Biochemist: What stands out at this site is a phenylalanine on one of the target's strands, with several binder side chains gathered around it. The target is the C-terminal domain-containing protein of the transcriptional coactivator p15 (PC4) family, and the design is a 94-residue minibinder.

Target sequence: MDTKNLKFTDETVELVEFIGEKKFSNTQSIKTLIIEKDGKRFISLQKWWRESTDEPWKEGKGFHLKVEEAKGLINDLDKALNRLA

Starting binder: MKEYSPEEIEEIAEKVGEVLEELAKTSTLEMYGKVKELVEEILSSNASAAFLRAVDRQFDKYFDKIEDLQIKVLLFLIMIEVLEAIGEAEEAEQ

The two are predicted to dock like this:
């Protein structure tokens, strides 16, 4: 897991915990993180990109979810999956 | 298999942007469905990495304008499919 070379756009955001990653190439991935800003924690689910394997990952588009938003989304997705079963 | 000229690629990427712009304004499942259909057609066309990256740039342009969380998640899943296709196309073109 490539956890130590993350450059957040907002320098005040801190990585609390790396949760998971899907790499699509050496330069594009999706990462799931716990992050902290201003004493509050969020679940980040975003694209990450870099110019080469020698460069840190930079933030792409995605979500910074509050716990309530993440719980609601998980519940909605679970219902949807049960309806497809 | 469809082949696309550079001009056709630009036109199709522009059309993706137009539909995404309308999705950002309306946030409806109908407009999401139109985006999904267009992207699926592109993905089935054996598109080049350059073409797929042009499509991805359109997603990056409009993603933050989508306020409805469920629509935004659905759009994100399409973005994942495009990223997978870019990775595959780049490997094939090496």
């Amino acid at each position: 897991m490539d956890t130590k070379n993350l450059k957040f756009t907002d320098e005040t955001v801190e990585l609390v915990e790396f949760i998971g990653e899907k790499k699509f190439s050496n330069t594009q991935s999706i990462k799931t993180l716990i992050i902290e800003k201003d004493g509050k924690r969020f679940i980040s689910l975003q694209k990450w990109w870099r110019e080469s394997t020698d460069e840190p990952w930079k933030e792409g588009k995605g979500f910074h979810l509050k716990v309530e938003e993440a719980k609601g989304l998980i519940n909605d997705l679970d219902k949807a999956l049960n309806r497809l079963a | 298999m469809k082949e696309y000229s550079p001009e056709e690629i630009e036109e199709i990427a522009e059309k993706v942007g137009e539909v995404l712009e309308e999705l950002a304004k309306t946030s409806t499942l109908e407009m999401y469905g139109k985006v999904k259909e267009l992207v699926e057609e592109i993905l089935s066309s054996n598109a080049s990495a350059a073409f797929l990256r042009a499509v991805d740039r359109q997603f990056d342009k409009y993603f933050d304008k989508i306020e409805d969380l469920q629509i935004k998640v659905l759009l994100f899943l399409i973005m994942i499919e495009v990223l997978e296709a870019i990775g595959e196309a780049e490997e094939a073109e090496q």

Structural biologist: That is target F63. Binder F63, L69, K72, V73 and F76 all touch it. Farther along helix 4, binder I80 and L83 meet target F24 and I30, while binder D56, D60, D64 and E84 pair with target lysines. Every structure and effect here is predicted, and none comes from a binding measurement. Each variant is compared with the reference, the best design up to that point.

Biochemist: Suppose I say Q70→L would impair recognition of the target. True?

Structural biologist: Not true; predicted recognition improves. Q70, on helix 4, hydrogen-bonds to target D76. Leucine gives that up without settling on another partner, and binder M79 loses touch with target K47. The contacts don't explain the gain, but this becomes the reference.

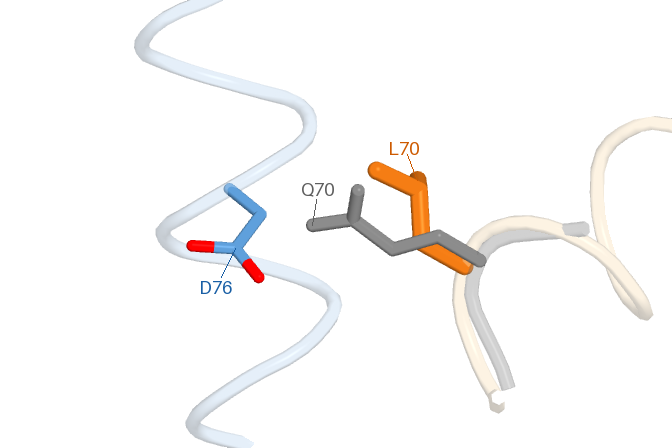
Q70→L beside target D76, with the old side chain gray, the new one orange and target residues blue. The close-ups each come from a single predicted structure, whose polar contacts are dashed; a bond that most other predictions lack is treated as absent in the text.

Biochemist: How does F76→L stack up against the reference?

Structural biologist: Far behind in predicted binding. Binder F76 lies against target I30, L45, Q46, K47 and F63, and with leucine the complex has no reliable arrangement. A smaller aliphatic side chain probably cannot cover the same surface as the ring.

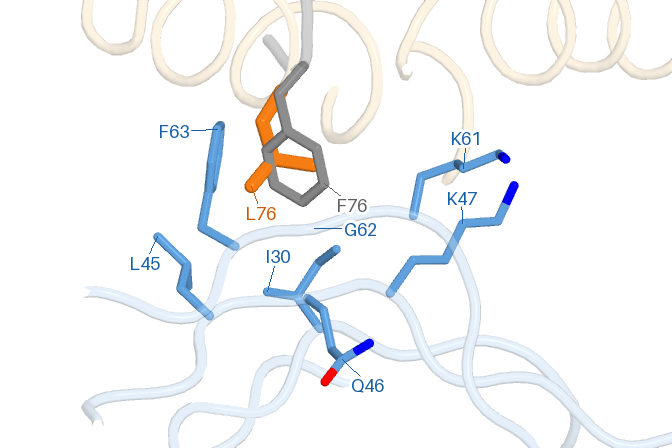
F76→L among target I30, L45, Q46, K47 and F63.

Biochemist: Is D64→E worth synthesizing, judging by predicted affinity?

Structural biologist: No, it is predicted to bind worse. D64, on helix 3, rests against target K61 and forms a salt bridge with it. Glutamate keeps the charge, yet the docking becomes uncertain, which suggests that the acid's reach matters too.

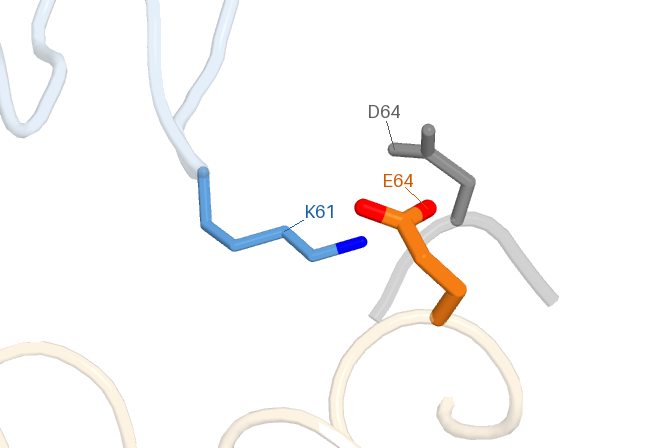
D64→E next to target K61.

Biochemist: If K72→W were built, would it beat the reference?

Structural biologist: Probably not; it is expected to fall far short. Binder K72, on helix 4, leans on target F63, as lysine's hydrocarbon stem allows. With tryptophan, the binder cannot be placed with confidence. The rigid indole may be too bulky there.

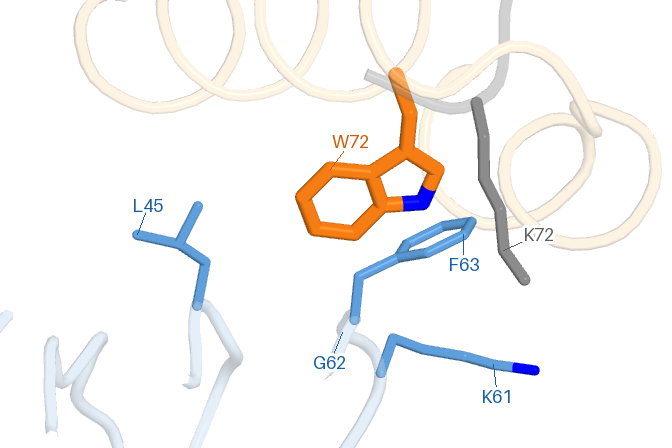
K72→W near target L45, K61, G62 and F63.

Biochemist: Then K72→Y would impair recognition. True?

Structural biologist: True, and severely, by prediction. The lysine's contact with target F63 again gives way to an unresolved complex. Both aromatics fare badly, so this position seems to need lysine's flexibility, its charge, or both.

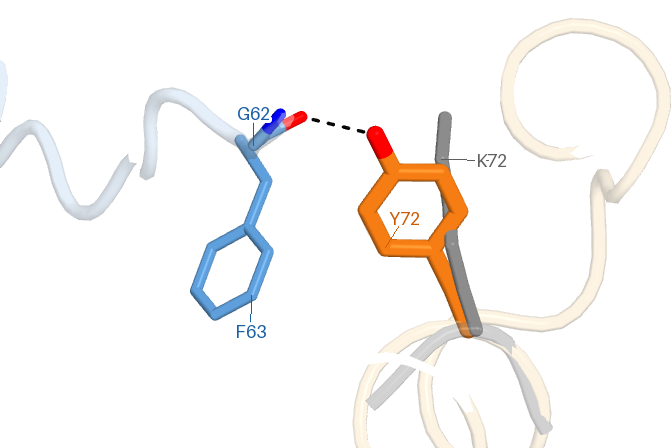
K72→Y near target G62 and F63.

Biochemist: Where does D64→F stand against the reference?

Structural biologist: Far behind, as modelled. Phenylalanine cannot replace the salt bridge to target K61, and no dependable binding mode emerges. Together with the glutamate result, that points to a need for a short acid.

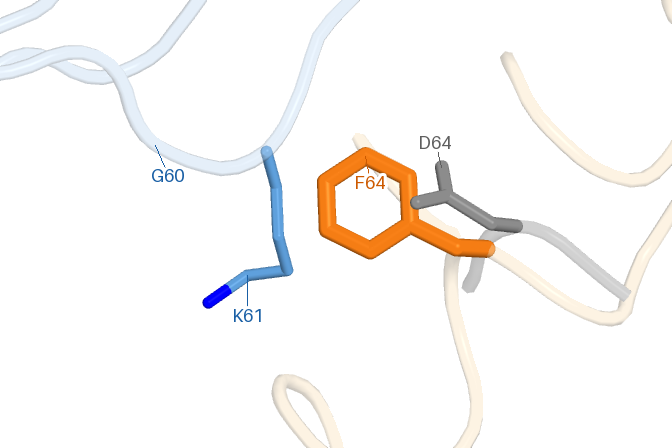
D64→F beside target G60 and K61.

Biochemist: Would D56→Y + D64→W be worth making?

Structural biologist: No, its predicted binding is much weaker. These helix 3 aspartates pair with target K47 and K61, respectively. Aromatics remove both charges and leave the binder's placement in doubt. Losing the salt bridges is a plausible cause, though I can't divide the blame.

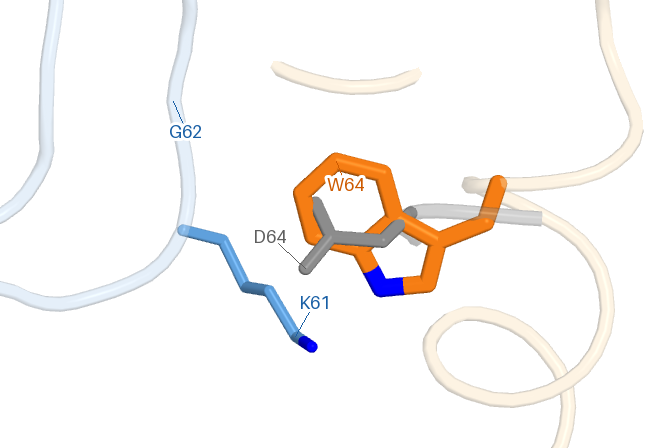
D64→W near target K61 and G62.

Biochemist: Assuming L43→I were built, would it outdo the reference?

Structural biologist: Most likely, yes, going by the prediction. Position 43 is on helix 2, and neither side chain holds a contact with the target, so the interface offers no explanation. A change in the binder's own packing is possible. The mutation is carried forward.

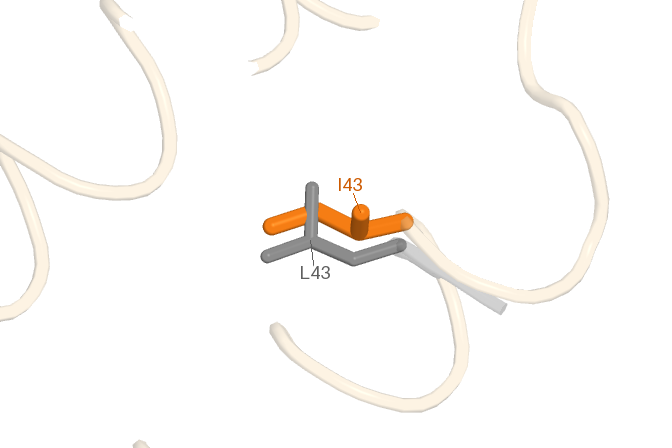
L43→I, with the old binder laid onto the new pose and no target residue close enough to draw.

Biochemist: S27→Q would impair recognition. Is that so?

Structural biologist: Yes, recognition is predicted to weaken. This binder loop position makes no lasting target contact with either residue. However, binder L70, which in the current reference reaches target L77, loses that contact. The loop may influence how the helices sit.

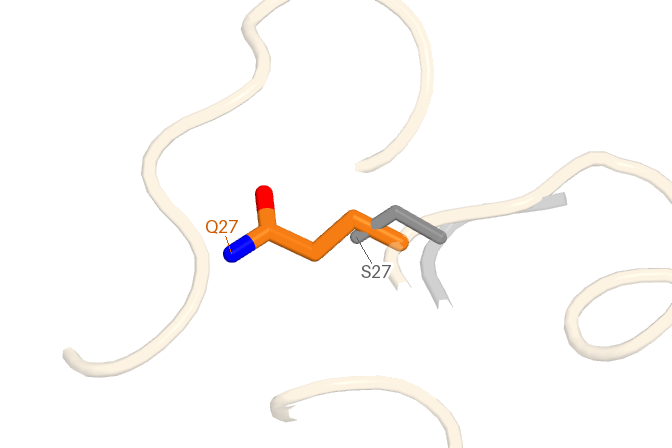
S27→Q, with no target residue close enough to draw.

Biochemist: How does F76→E compare with the reference?

Structural biologist: Its computed binding is far behind. The ring that spans target I30, L45 and F63 becomes a carboxylate, and the complex loses any well-defined geometry. Burying a charge there should be costly, but leucine also fares badly, so hydrophobicity alone seems insufficient.

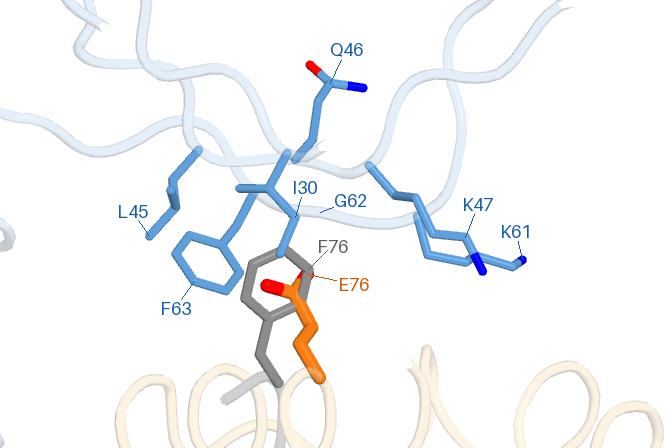
F76→E among target I30, L45, Q46, K47 and F63.

Biochemist: Is S5→T + G33→K worth synthesizing?

Structural biologist: Yes, likely worth it, since predicted binding improves. Binder position 5, in a loop, stays clear of the target. On helix 2, G33 has no partner, whereas lysine reaches target L84, and binder L69 also gains target L73. Broader coverage of the target's helix may help, but neither mutation is tested alone. Both enter the reference.

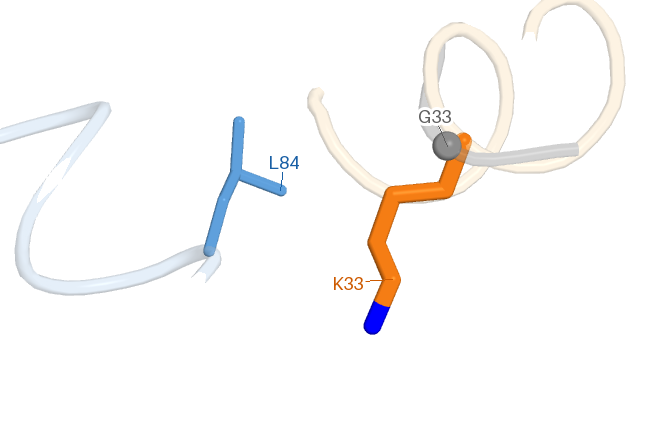
G33→K beside target L84.

Biochemist: If someone built L83→F, would it beat the reference?

Structural biologist: Probably not; as modelled, it falls well short. L83, on helix 4, touches target F24 and K47, and phenylalanine adds target Q28, S29 and I30. But binder F76 trades target I30 for G62, and binder E84 loses its salt bridge to target K22. The larger ring seems to win its contacts by displacing its neighbors.

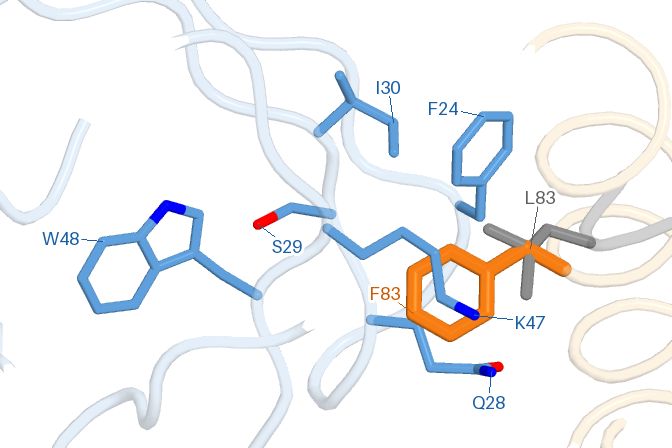
L83→F among target F24, Q28, S29, I30 and K47.

Biochemist: My next claim is that L70→K would impair recognition. True?

Structural biologist: True, the predicted loss is large. Binder L70 now nestles against target D76, L77 and A80, while lysine only grazes D76. Binder L69 loses target L73, and binder F76 exchanges target K47 for G62. Despite the nearby acid, this patch appears to prefer a nonpolar side chain, consistent with leucine outperforming glutamine.

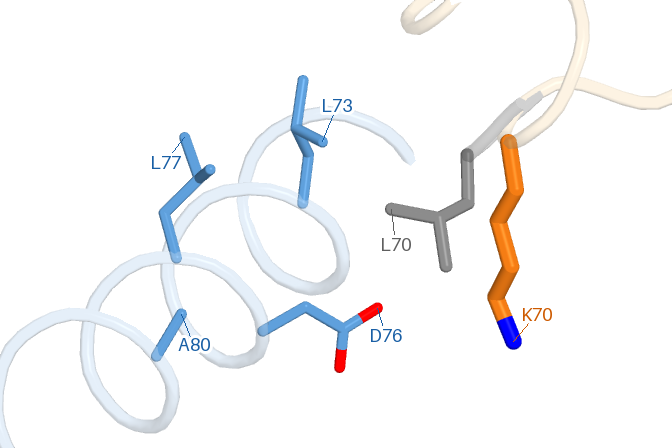
L70→K facing target L73, D76, L77 and A80.

Biochemist: How does G87→K stack up?

Structural biologist: Ahead of the reference in predicted binding. G87, late in helix 4, hardly reaches target F24, whereas lysine lies against the ring. Binder L83 gains target Q28 and binder F76 gains target G62, although binder I80 lets go of F24. The added cover on F24 may help, as may lysine's greater helix propensity. This is the new reference.

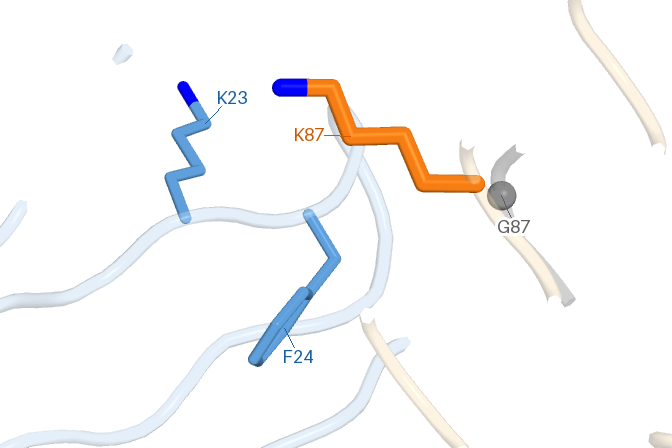
G87→K beside target K23 and F24.

Biochemist: Going by computed affinity, is L70→H + L74→I worth making?

Structural biologist: No, it is expected to bind far worse. Both helix 4 leucines touch target L77, with L70 also meeting target D76 and A80. The variant has no trustworthy docking. A polar histidine would fit the earlier pattern at position 70, but isoleucine's different branching could matter too.

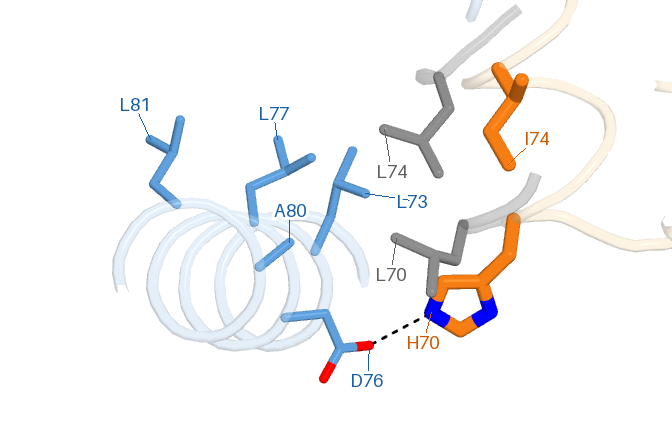
L70→H + L74→I facing target L73, D76, L77, A80 and L81.

Biochemist: Would I80→E + L83→F beat the reference if built?

Structural biologist: Probably not; it is predicted to trail badly. Binder I80 touches target I30. Glutamate keeps that contact, adds target F24 and forms a salt bridge with target K22. Meanwhile F83 lacks the leucine's contacts with target Q28 and I30, and binder D60 slips off target K61. L83→F is already harmful alone in an earlier reference, so the glutamate's own effect is unclear.

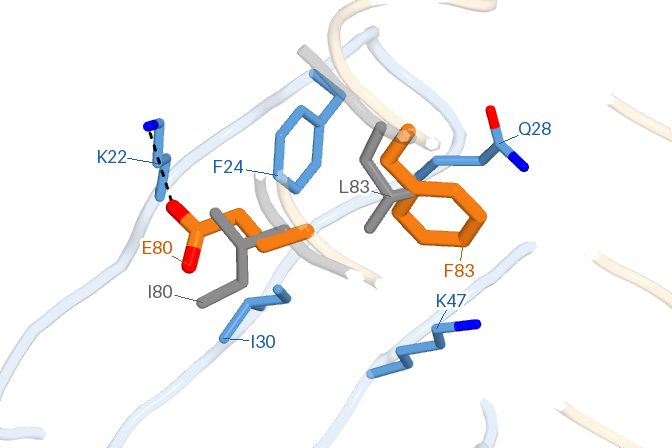
I80→E + L83→F near target K22, F24, Q28, I30 and K47.

Biochemist: Y32→H + D56→K would impair recognition. True or not?

Structural biologist: True, the expected damage is severe. Binder Y32, on helix 2, rests on target L84, and binder D56 pairs with target K47. After the mutations, the binder's position is unsettled. Lysine facing lysine could repel, and histidine offers less nonpolar surface, so either might contribute.

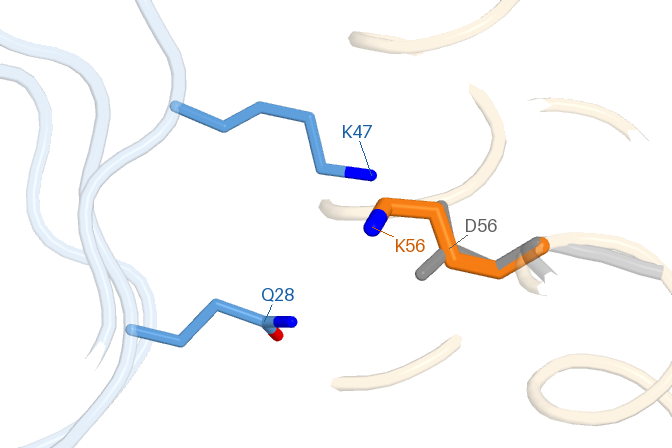
D56→K near target Q28 and K47, with the variant laid onto the earlier design's pose.

Biochemist: Where does L83→H land relative to the reference?

Structural biologist: Far behind, by prediction. Histidine keeps target F24 and K47 and even hydrogen-bonds to K47, but loses the leucine's contacts with target Q28 and I30. Binder I80 regains target F24, while binder F76 loses target G62. Given the phenylalanine result too, leucine's shape seems to suit this spot better than a flat ring.

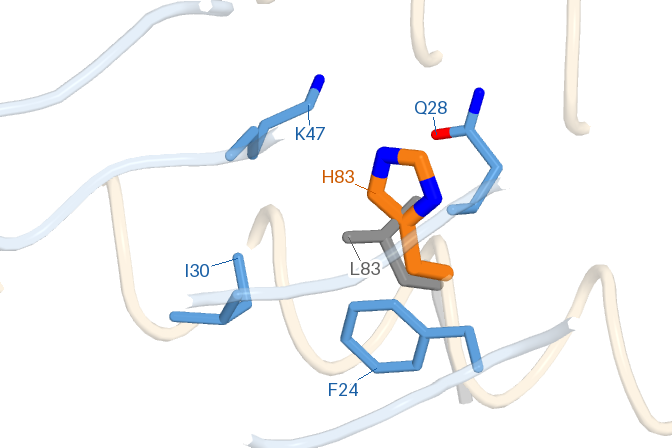
L83→H among target F24, Q28, I30 and K47.

Biochemist: Is V73→G worth synthesizing if my goal is higher predicted affinity?

Structural biologist: Yes, likely worth it, as modelled binding improves. Binder V73, on helix 4, sits against target F63, L73 and L77, which glycine merely brushes. Binder F76 also loses target K47, but binder L74 and L77 both gain target L81. Removing the side chain may let the two helices settle closer. The mutation is kept.

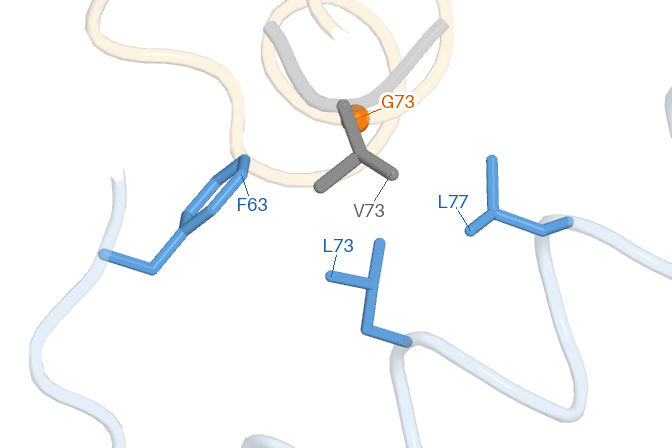
V73→G facing target F63, L73 and L77.

Biochemist: Which design comes out best overall?

Structural biologist: That last variant, carrying S5→T + G33→K + L43→I + Q70→L + V73→G + G87→K. Its predicted binding is far better than the starting design's, and its interface is modelled with confidence.

Final binder: MKEYTPEEIEEIAEKVGEVLEELAKTSTLEMYKKVKELVEEIISSNASAAFLRAVDRQFDKYFDKIEDLLIKGLLFLIMIEVLEAIKEAEEAEQ

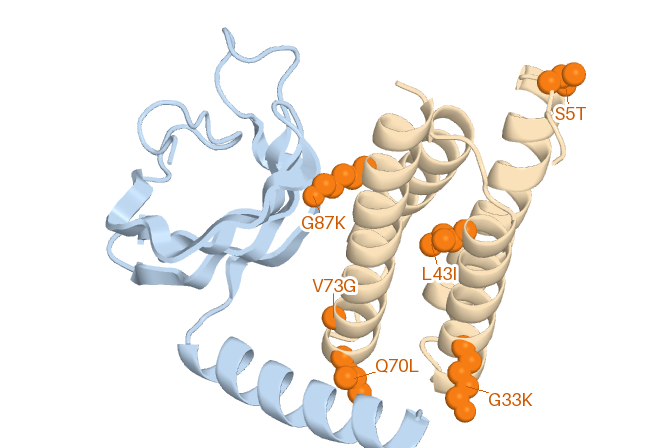
The whole final complex, with the target pale blue, the binder pale orange and side chains that differ from the start as orange spheres.

Biochemist: So what does this target want from a binder?

Structural biologist: The predictions favor a largely nonpolar helix 4 lying across the target's strands and helix. Binder position 76 wants phenylalanine against target I30, L45 and F63, and position 83 wants leucine near target F24 and I30. Binder leucines at 69, 70, 74 and 77 cover the target helix from L73 to L81, with glycine favored over valine at binder position 73. Binder K72 and F63 flank target F63, binder K87 covers target F24, and binder Y32 and K33 reach target L84.

Around that core, the favored design keeps acids facing the target's lysines: binder D56 and D60 at K47, binder D64 at K61, and binder E84 at K22. Position 64 prefers aspartate even to glutamate.

The predictions argue against aromatics at binder positions 64, 72 and 83, leucine or glutamate at 76, polar side chains at 70, and glutamine in the loop at 27. A new contact or hydrogen bond seems worth little when it disturbs the surrounding fit.